# Nanobody substitutions against a DUF2922 domain-containing protein

The target is a DUF2922 domain-containing protein from Bacillus sp. FJAT-45350.

Target sequence: MSKVLQLVFNTMGGSKRTFNIVNPAEPVDPVAVKAAMDTIVAEDIFNEGIVSIDRARLTERNVDVIELPMA

Starting nanobody, numbered sequentially along the chain: QVQLVESGGGLVRPGGSLRLSCAASGSVDNILVMGWYRQAPGKQRELVARILGDDYIRYADSVKGRFTISRDNAKNAVYLQMNSLKPEDTAVYYCNALILGRRFGKYWGQGTQVTVSS

Predicted starting complex, target first:
Amino acid sequence: MSKVLQLVFNTMGGSKRTFNIVNPAEPVDPVAVKAAMDTIVAEDIFNEGIVSIDRARLTERNVDVIELPMA
Amino acid sequence: QVQLVESGGGLVRPGGSLRLSCAASGSVDNILVMGWYRQAPGKQRELVARILGDDYIRYADSVKGRFTISRDNAKNAVYLQMNSLKPEDTAVYYCNALILGRRFGKYWGQGTQVTVSS
């Protein structure tokens, strides 16, 4: 079981770039996430490539193991 | 609380090398960005290098090819290998981290002096 917080940014070329945070601390505070993403954009502007925030999303994958009767 | 602890500064002759280390201690959740900044006397603090995650590395133009940033996530540590040092690299070097989670914020170390002189 794992959750991934995806931080999605727009690039100068018009594509998107995603930074993944595995096992993010919970609860995920949207104000803190926005502030962190703003900081990342501000710092990256001087190095080019990332120009704005697109979105953030929290994803989760669950796996239930089916126990097979074996001889 | 979160503390950043730097080490590795010192005095070195032009052309020499130093390796700076910085580790985050305390209760930290997710460290997004780690990096190094420097401030020479009478000058503004400037970016030297930073790393976002494991893959996105940025260097100041003045250090490209001479300095290498790396990160050890298991140790919550960042390193700066400084080769081919020049007198203009003389500064106090600060470790910096952007941390997400309960201790959200941008944290700074106390700084370590690097002096490059003949």

Every structure and binding outcome here is computed rather than measured.

## 1. Y59S and L98P

The first candidate carries Y59S and L98P, and its predicted affinity is far lower than that of the starting design, our reference. In the binder, Tyr59 of CDR2 has no steady contact, while Leu98 of CDR3 rests on the target's helical Ala36 and Thr39. The variant cannot be placed confidently. Proline could disturb both packing and backbone, but the two substitutions are not separated.

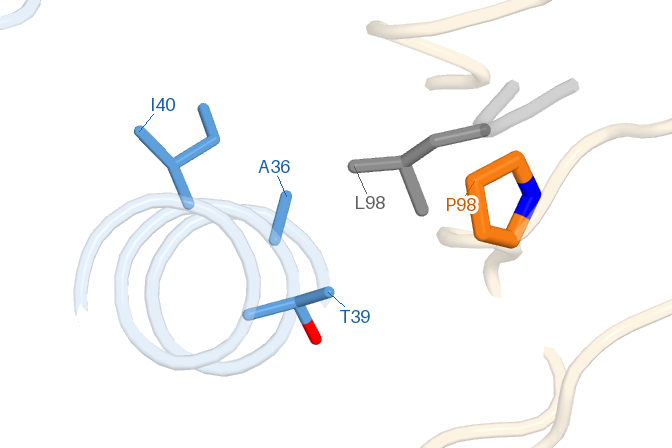
L98P beside target Ala36, Thr39 and Ile40, with the old side chain gray, the new one orange and target residues blue. In every panel, a dashed line is a polar contact in that particular model; a bond that most other predictions lack is treated as absent in the text.

## 2. L98E

With L98E alone, computed binding goes down. No reliable pose emerges, but a likely reason is that a carboxylate is costly to bury against target Ala36 and Thr39, where leucine fits without needing a polar partner.

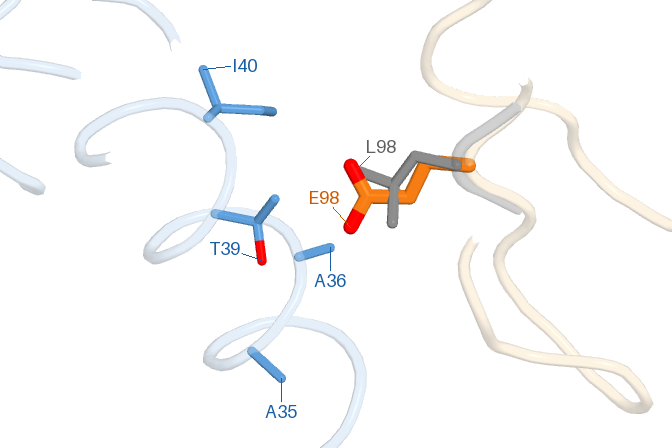
L98E with target Ala35, Ala36, Thr39 and Ile40.

## 3. N30M and L52W

Combining N30M with L52W makes the nanobody less likely to bind, by the model. Its CDR1 Asn30 lies against target Ile21 and hydrogen-bonds to the Ala25 backbone, while its CDR2 Leu52 meets target Phe19 and Ile40. Methionine lacks the amide and tryptophan is much bulkier; with the new pose uncertain, either could be responsible.

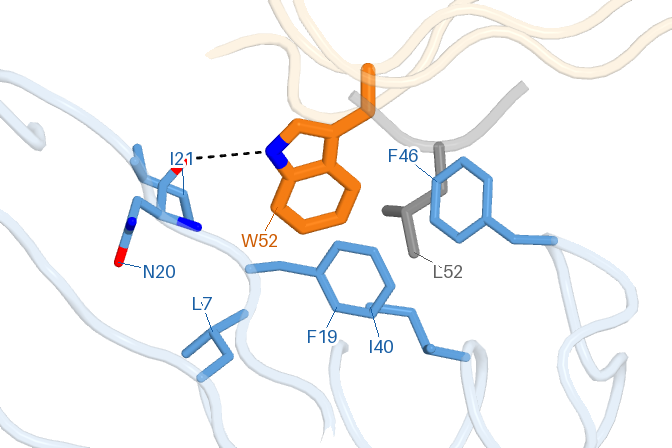
L52W among target residues including Phe19, Ile21, Ile40 and Phe46.

## 4. F104L

Predicted affinity rises with F104L. In CDR3, the phenylalanine covers Ala32, Ala35 and Ala36 of the target helix, and leucine keeps only the latter two. The binder's Leu100 now reaches Ala36 as Leu98 leaves it, and its Asn30 switches from the target backbone at Ala25 to that at Asn23. Perhaps the smaller side chain lets the loops settle differently. This candidate becomes the reference.

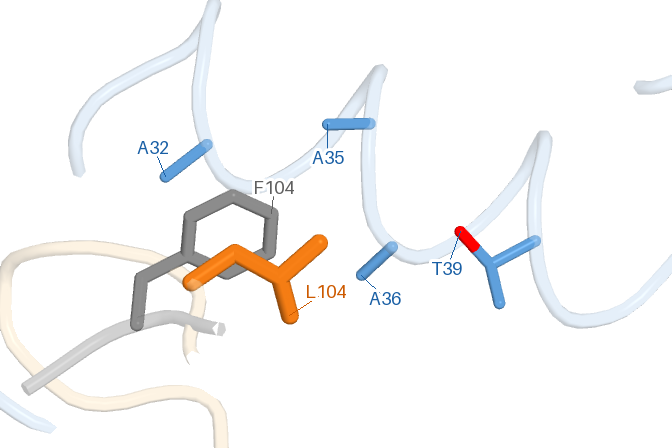
F104L facing target Ala32, Ala35, Ala36 and Thr39.

## 5. Y56E

Y56E leaves predicted affinity about level. The CDR2 tyrosine lies against target Phe19 and Phe46; glutamate instead forms a salt bridge with Arg17, touches Asn47 and hydrogen-bonds to its backbone. This looks like an even trade of aromatic packing for polar contacts, and the reference stands.

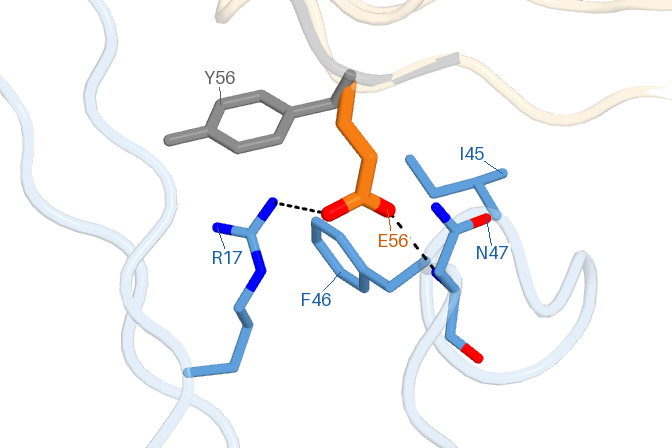
Y56E near target Arg17, Phe46 and Asn47, with the old binder laid onto the new pose.

## 6. R58K

Computed binding is essentially unchanged by R58K. Like arginine, lysine at this CDR2 position makes a salt bridge with target Asp44 and a hydrogen bond to its backbone, though it loses the packing against it. Either positive side chain seems to serve here, and the reference keeps arginine.

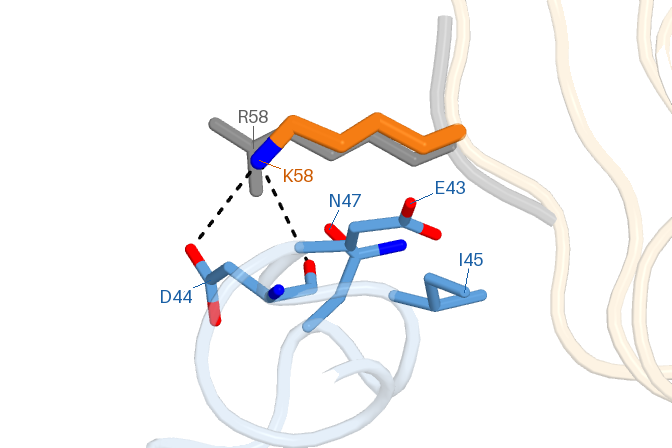
R58K with target Glu43, Asp44, Ile45 and Asn47.

## 7. L52I and R58K

When L52I accompanies R58K, predicted affinity falls steeply. The reference's Leu52 nestles among target Phe19, Ile40, Ile45 and Phe46, and the variant has no dependable pose. Since R58K alone is neutral, suspicion rests on isoleucine, whose branch near the backbone may fit this hydrophobic patch poorly.

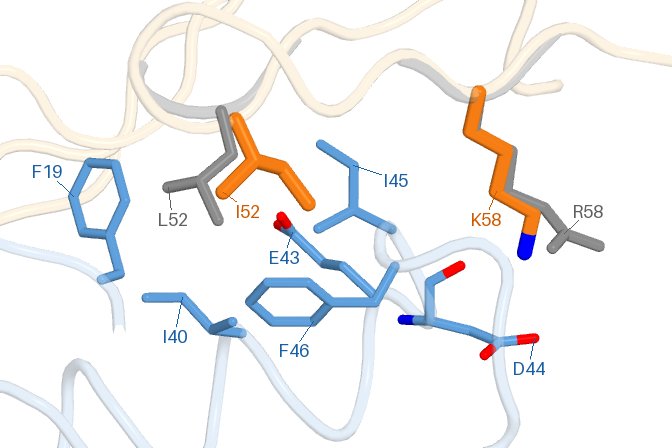
L52I and R58K laid onto the earlier pose, near target Phe19, Ile40, Asp44, Ile45 and Phe46.

## 8. Y56K and L98I

The candidate with Y56K and L98I is much less likely to bind, by the model. Its pose is unresolved. Lysine replaces the ring lying on target Phe19 and Phe46 and could be repelled by Arg17, while isoleucine reshapes the side chain touching target Thr39. Neither explanation is tested alone.

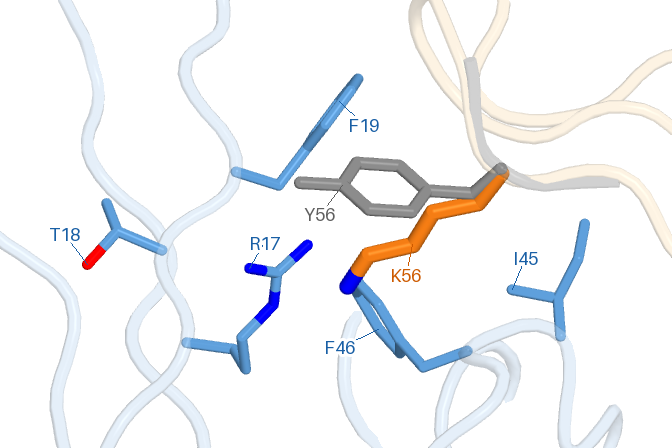
Y56K laid onto the earlier pose, near target Arg17, Phe19 and Phe46.

## 9. L52V and G53E

L52V with G53E sends computed binding sharply down. Valine retains only target Ile45 from leucine's hydrophobic patch, and glutamate finds no steady partner where glycine grazed target Phe19. The whole pose shifts, and the binder's Asn30 and Leu32 both lose target Ile21.

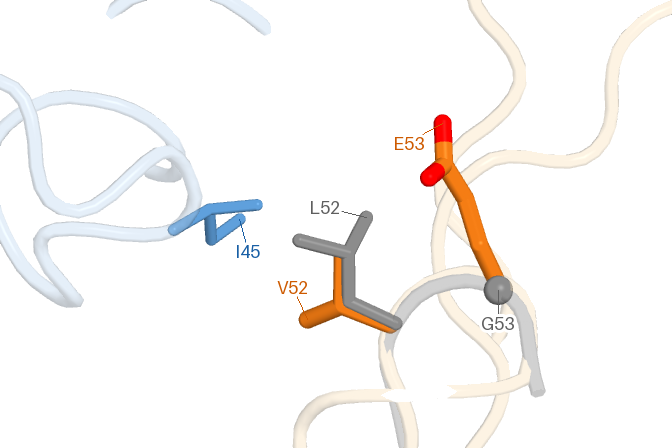
L52V and G53E with target Ile45, the old binder laid onto the new pose.

## 10. L52V

For L52V by itself, predicted affinity is again far lower. The model finds no convincing placement, so this substitution does harm without G53E. Valine is probably too short to span target Phe19, Ile40, Ile45 and Phe46 as leucine does.

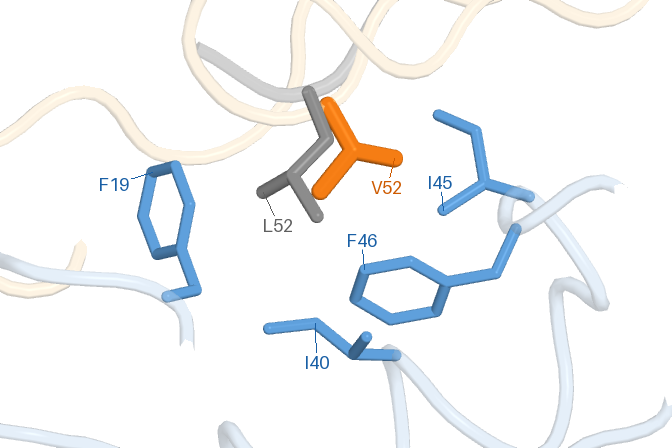
L52V laid onto the earlier pose, among target Phe19, Ile40, Ile45 and Phe46.

## 11. L52F and G101A

Pairing L52F with G101A makes predicted affinity fall a long way. Phenylalanine brings a rigid ring to leucine's patch, and alanine adds a methyl where the CDR3 glycine only brushes target Ala25. The pose is uncertain and the blame cannot be divided, although smaller, isomeric and larger replacements for Leu52 have now all appeared in losing candidates.

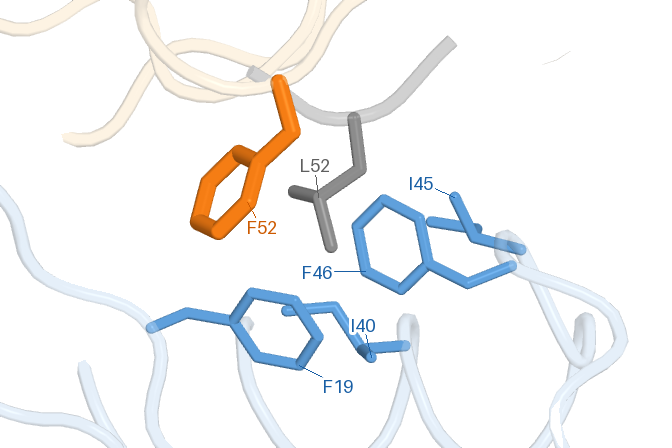
L52F with target Phe19, Ile40, Ile45 and Phe46.

## 12. G101I

With G101I, computed binding goes down heavily. The variant has no trustworthy pose, and glycine's faint contact with target Ala25 does not explain such a loss. The loop may need a backbone conformation that glycine adopts more easily than other residues.

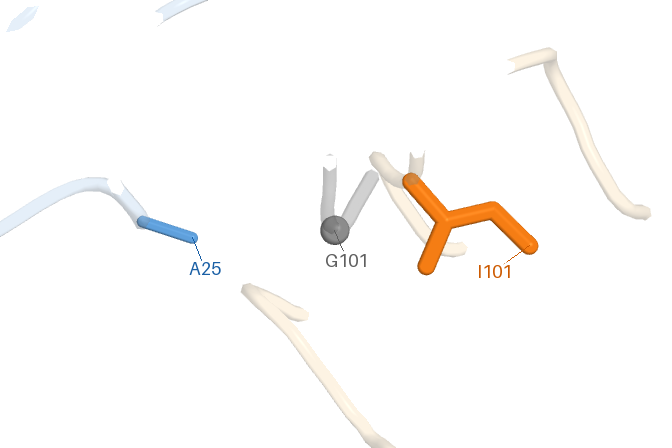
G101I next to target Ala25.

## 13. Y56N and R58K

Y56N together with R58K holds predicted affinity about where it was. Asparagine gives up target Phe19 but keeps Phe46 and hydrogen-bonds to Arg17, while lysine preserves the salt bridge to target Asp44. A polar partner for Arg17 again appears to offset the missing ring. The F104L design remains the reference.

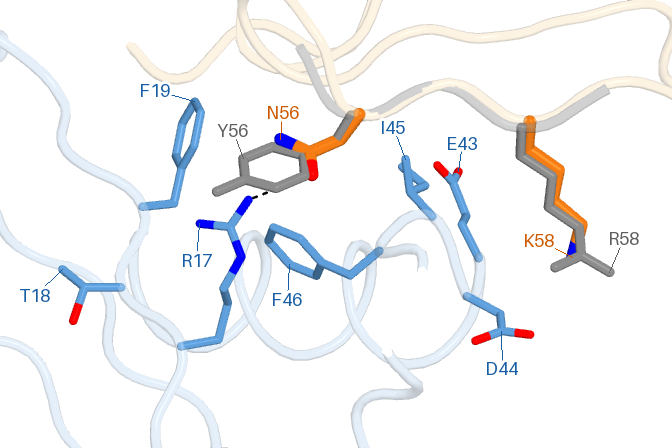
Y56N and R58K near target Arg17, Phe19, Asp44 and Phe46.

## 14. G53S and Y56E

With G53S and Y56E, predicted affinity is higher. Glu56 again trades tyrosine's packing for target Arg17 and Asn47, while Ser53 merely skims target Phe19 and Asn20. In CDR1, the binder's Asp29 and Asn30 regain target Ala25, and its Leu32 reaches Phe19.

Because Y56E alone is neutral on the same reference, serine makes the difference, either itself or in concert with glutamate. Its slight contacts do not show how; it may steady CDR2. Both substitutions join Leu104 in the new reference.

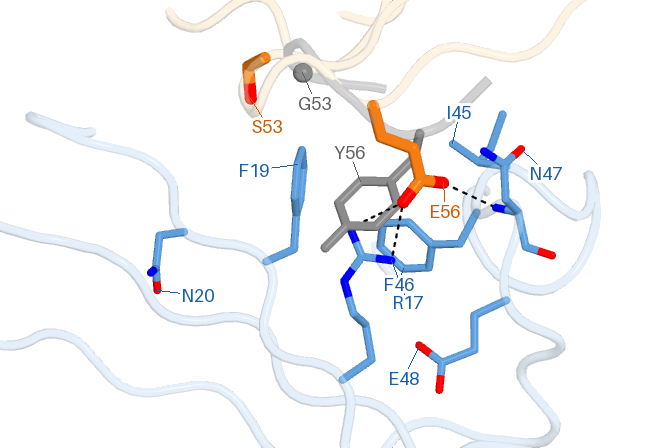
Y56E and G53S with target Arg17, Phe19, Asn20 and Asn47.

## 15. E56N and L104F

The next candidate, E56N with L104F, is far less likely to bind, by the model. Asparagine loses the salt bridge to target Arg17 and the grip on Asn47, and the binder's Ile57 and Arg58 also lose their hydrogen bonds to Asn47. Phenylalanine regains target Ala32. The broken polar network is a plausible cause, but neither substitution is isolated, and asparagine is tolerated in candidate 13, where it does bond to Arg17.

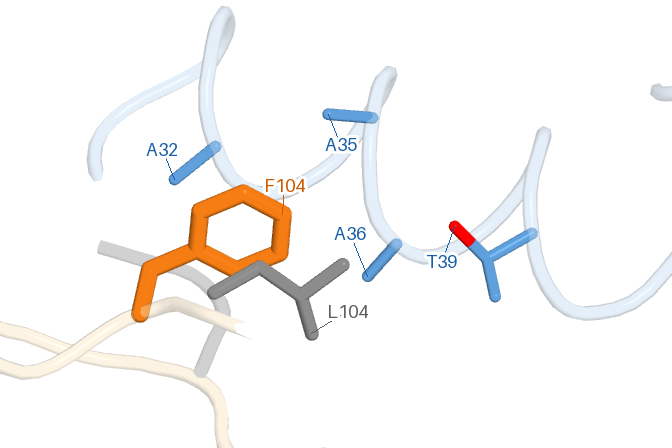
L104F facing target Ala32, Ala35, Ala36 and Thr39.

## 16. I57S and G101S

Predicted affinity falls with I57S and G101S. Binder position 57 still bonds through its backbone to target Asn47, and Ser101 touches target Ala25 as lightly as glycine does. Farther off, the binder's Asp29 loses Ala25, and its Asn30 loses bonds to the Asn23 and Ala25 backbones. The local contacts explain little, so an indirect effect on loop shape is possible.

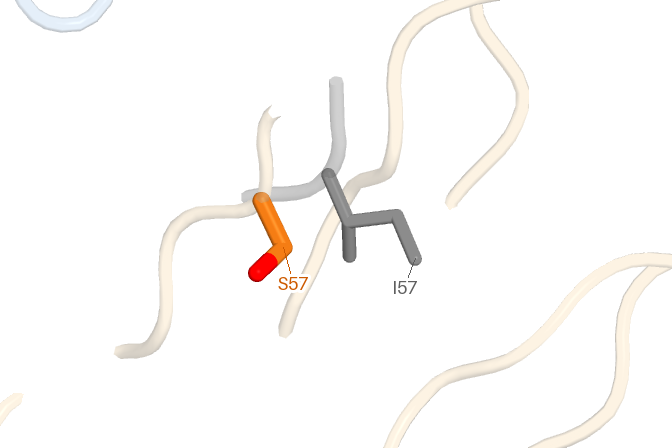
I57S, with no target residue close enough to be drawn.

## 17. L32I and L104F

Computed binding goes up with L32I and L104F. In CDR1, isoleucine keeps target Phe19 and exchanges Ile21 for Ile40. Phe104 extends leucine's coverage of target Ala35 and Ala36 to Ala32 and Thr39. The binder's Val33 and Leu98 also reach target Ile45, and its Leu100 gains target Val33.

Broader hydrophobic packing may explain the gain, though neither substitution can take sole credit. Leucine beats phenylalanine at 104 in candidate 4, so the preference there may depend on the surroundings. This candidate becomes the reference.

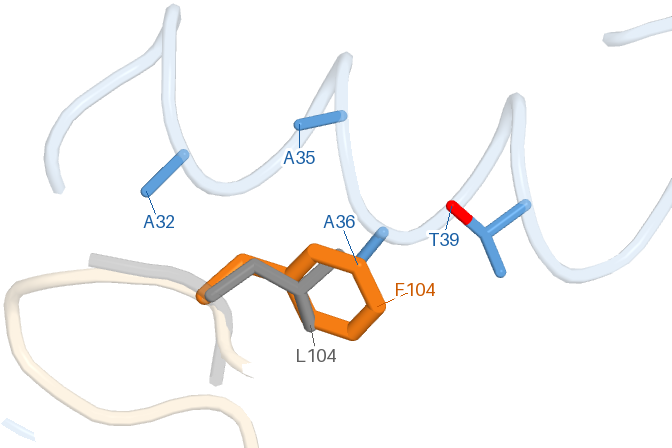
L104F over target Ala32, Ala35, Ala36 and Thr39.

## 18. S53T and G101I

S53T with G101I gives a much lower predicted affinity. Both positions remain at the fringe, 53 by target Phe19 and 101 by target Ala25, while the binder's Leu100 loses target Ala36. These modest changes hardly account for the drop. G101I is the likelier cause, given its effect alone, but threonine is not cleared.

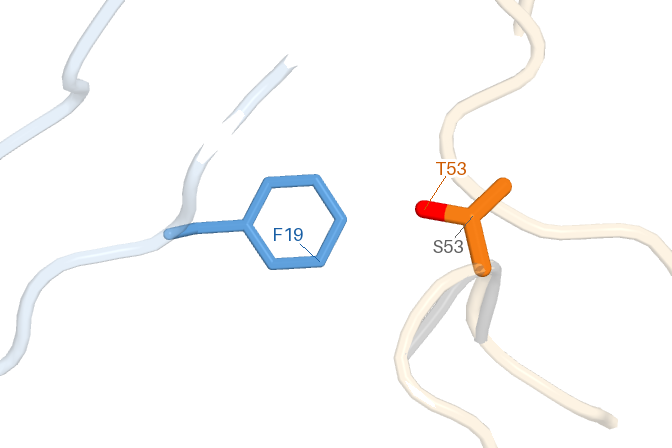
S53T beside target Phe19.

## 19. L100M and F104Y

With L100M and F104Y, computed binding goes down sharply. Methionine keeps target Val33 and Ala36 and swaps Ala32 for Leu5. Tyrosine retains phenylalanine's packing and adds a hydrogen bond to target Thr39, while the binder's Ile32 loses target Ile40. The contacts give no clear explanation; methionine's flexibility or the cost of burying a hydroxyl could contribute.

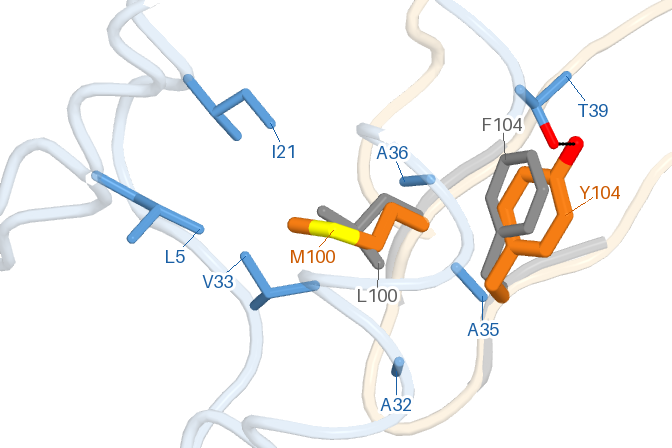
F104Y and L100M near target Leu5, Ala32, Val33, Ala36 and Thr39.

## The final design

The best design is candidate 17, which has a confidently modelled interface and far higher predicted affinity than the start. It carries L32I, G53S and Y56E, with position 104 back at phenylalanine.

Final sequence: QVQLVESGGGLVRPGGSLRLSCAASGSVDNIIVMGWYRQAPGKQRELVARILSDDEIRYADSVKGRFTISRDNAKNAVYLQMNSLKPEDTAVYYCNALILGRRFGKYWGQGTQVTVSS

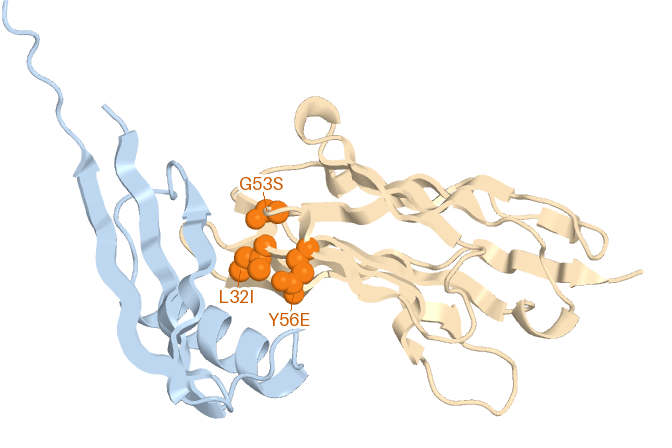
The final complex, with the target pale blue, the binder pale orange and side chains that differ from the start as orange spheres.

## What this target wants from a binder

The predictions favor a closely fitted hydrophobic center. The binder's Leu52 sits on target Phe19, Ile45 and Phe46, supported by Ile32 on target Phe19 and Ile40. From CDR3, Leu98, Leu100 and Phe104 cover the target helix at Ala32, Val33, Ala35, Ala36 and Thr39. Position 104 accepts leucine or phenylalanine, depending on context.

Around that center, the model favors complementary charges. Binder Asp54 and Glu56 pair with target Arg17, and binder Lys106 with target Glu43. Binder residues 56 to 58 hydrogen-bond to target Asn47, with Glu56 paying off when accompanied by Ser53, and the amide of binder Asn30 bonds to the target backbone near Ile21.

The predictions argue most directly against shortening Leu52 to valine, putting glutamate at 98 or putting isoleucine at 101. Every other replacement tried at these binder positions also comes in a losing candidate, though always beside a second substitution, so the safest predicted choice is to keep Leu52, Leu98 and Gly101.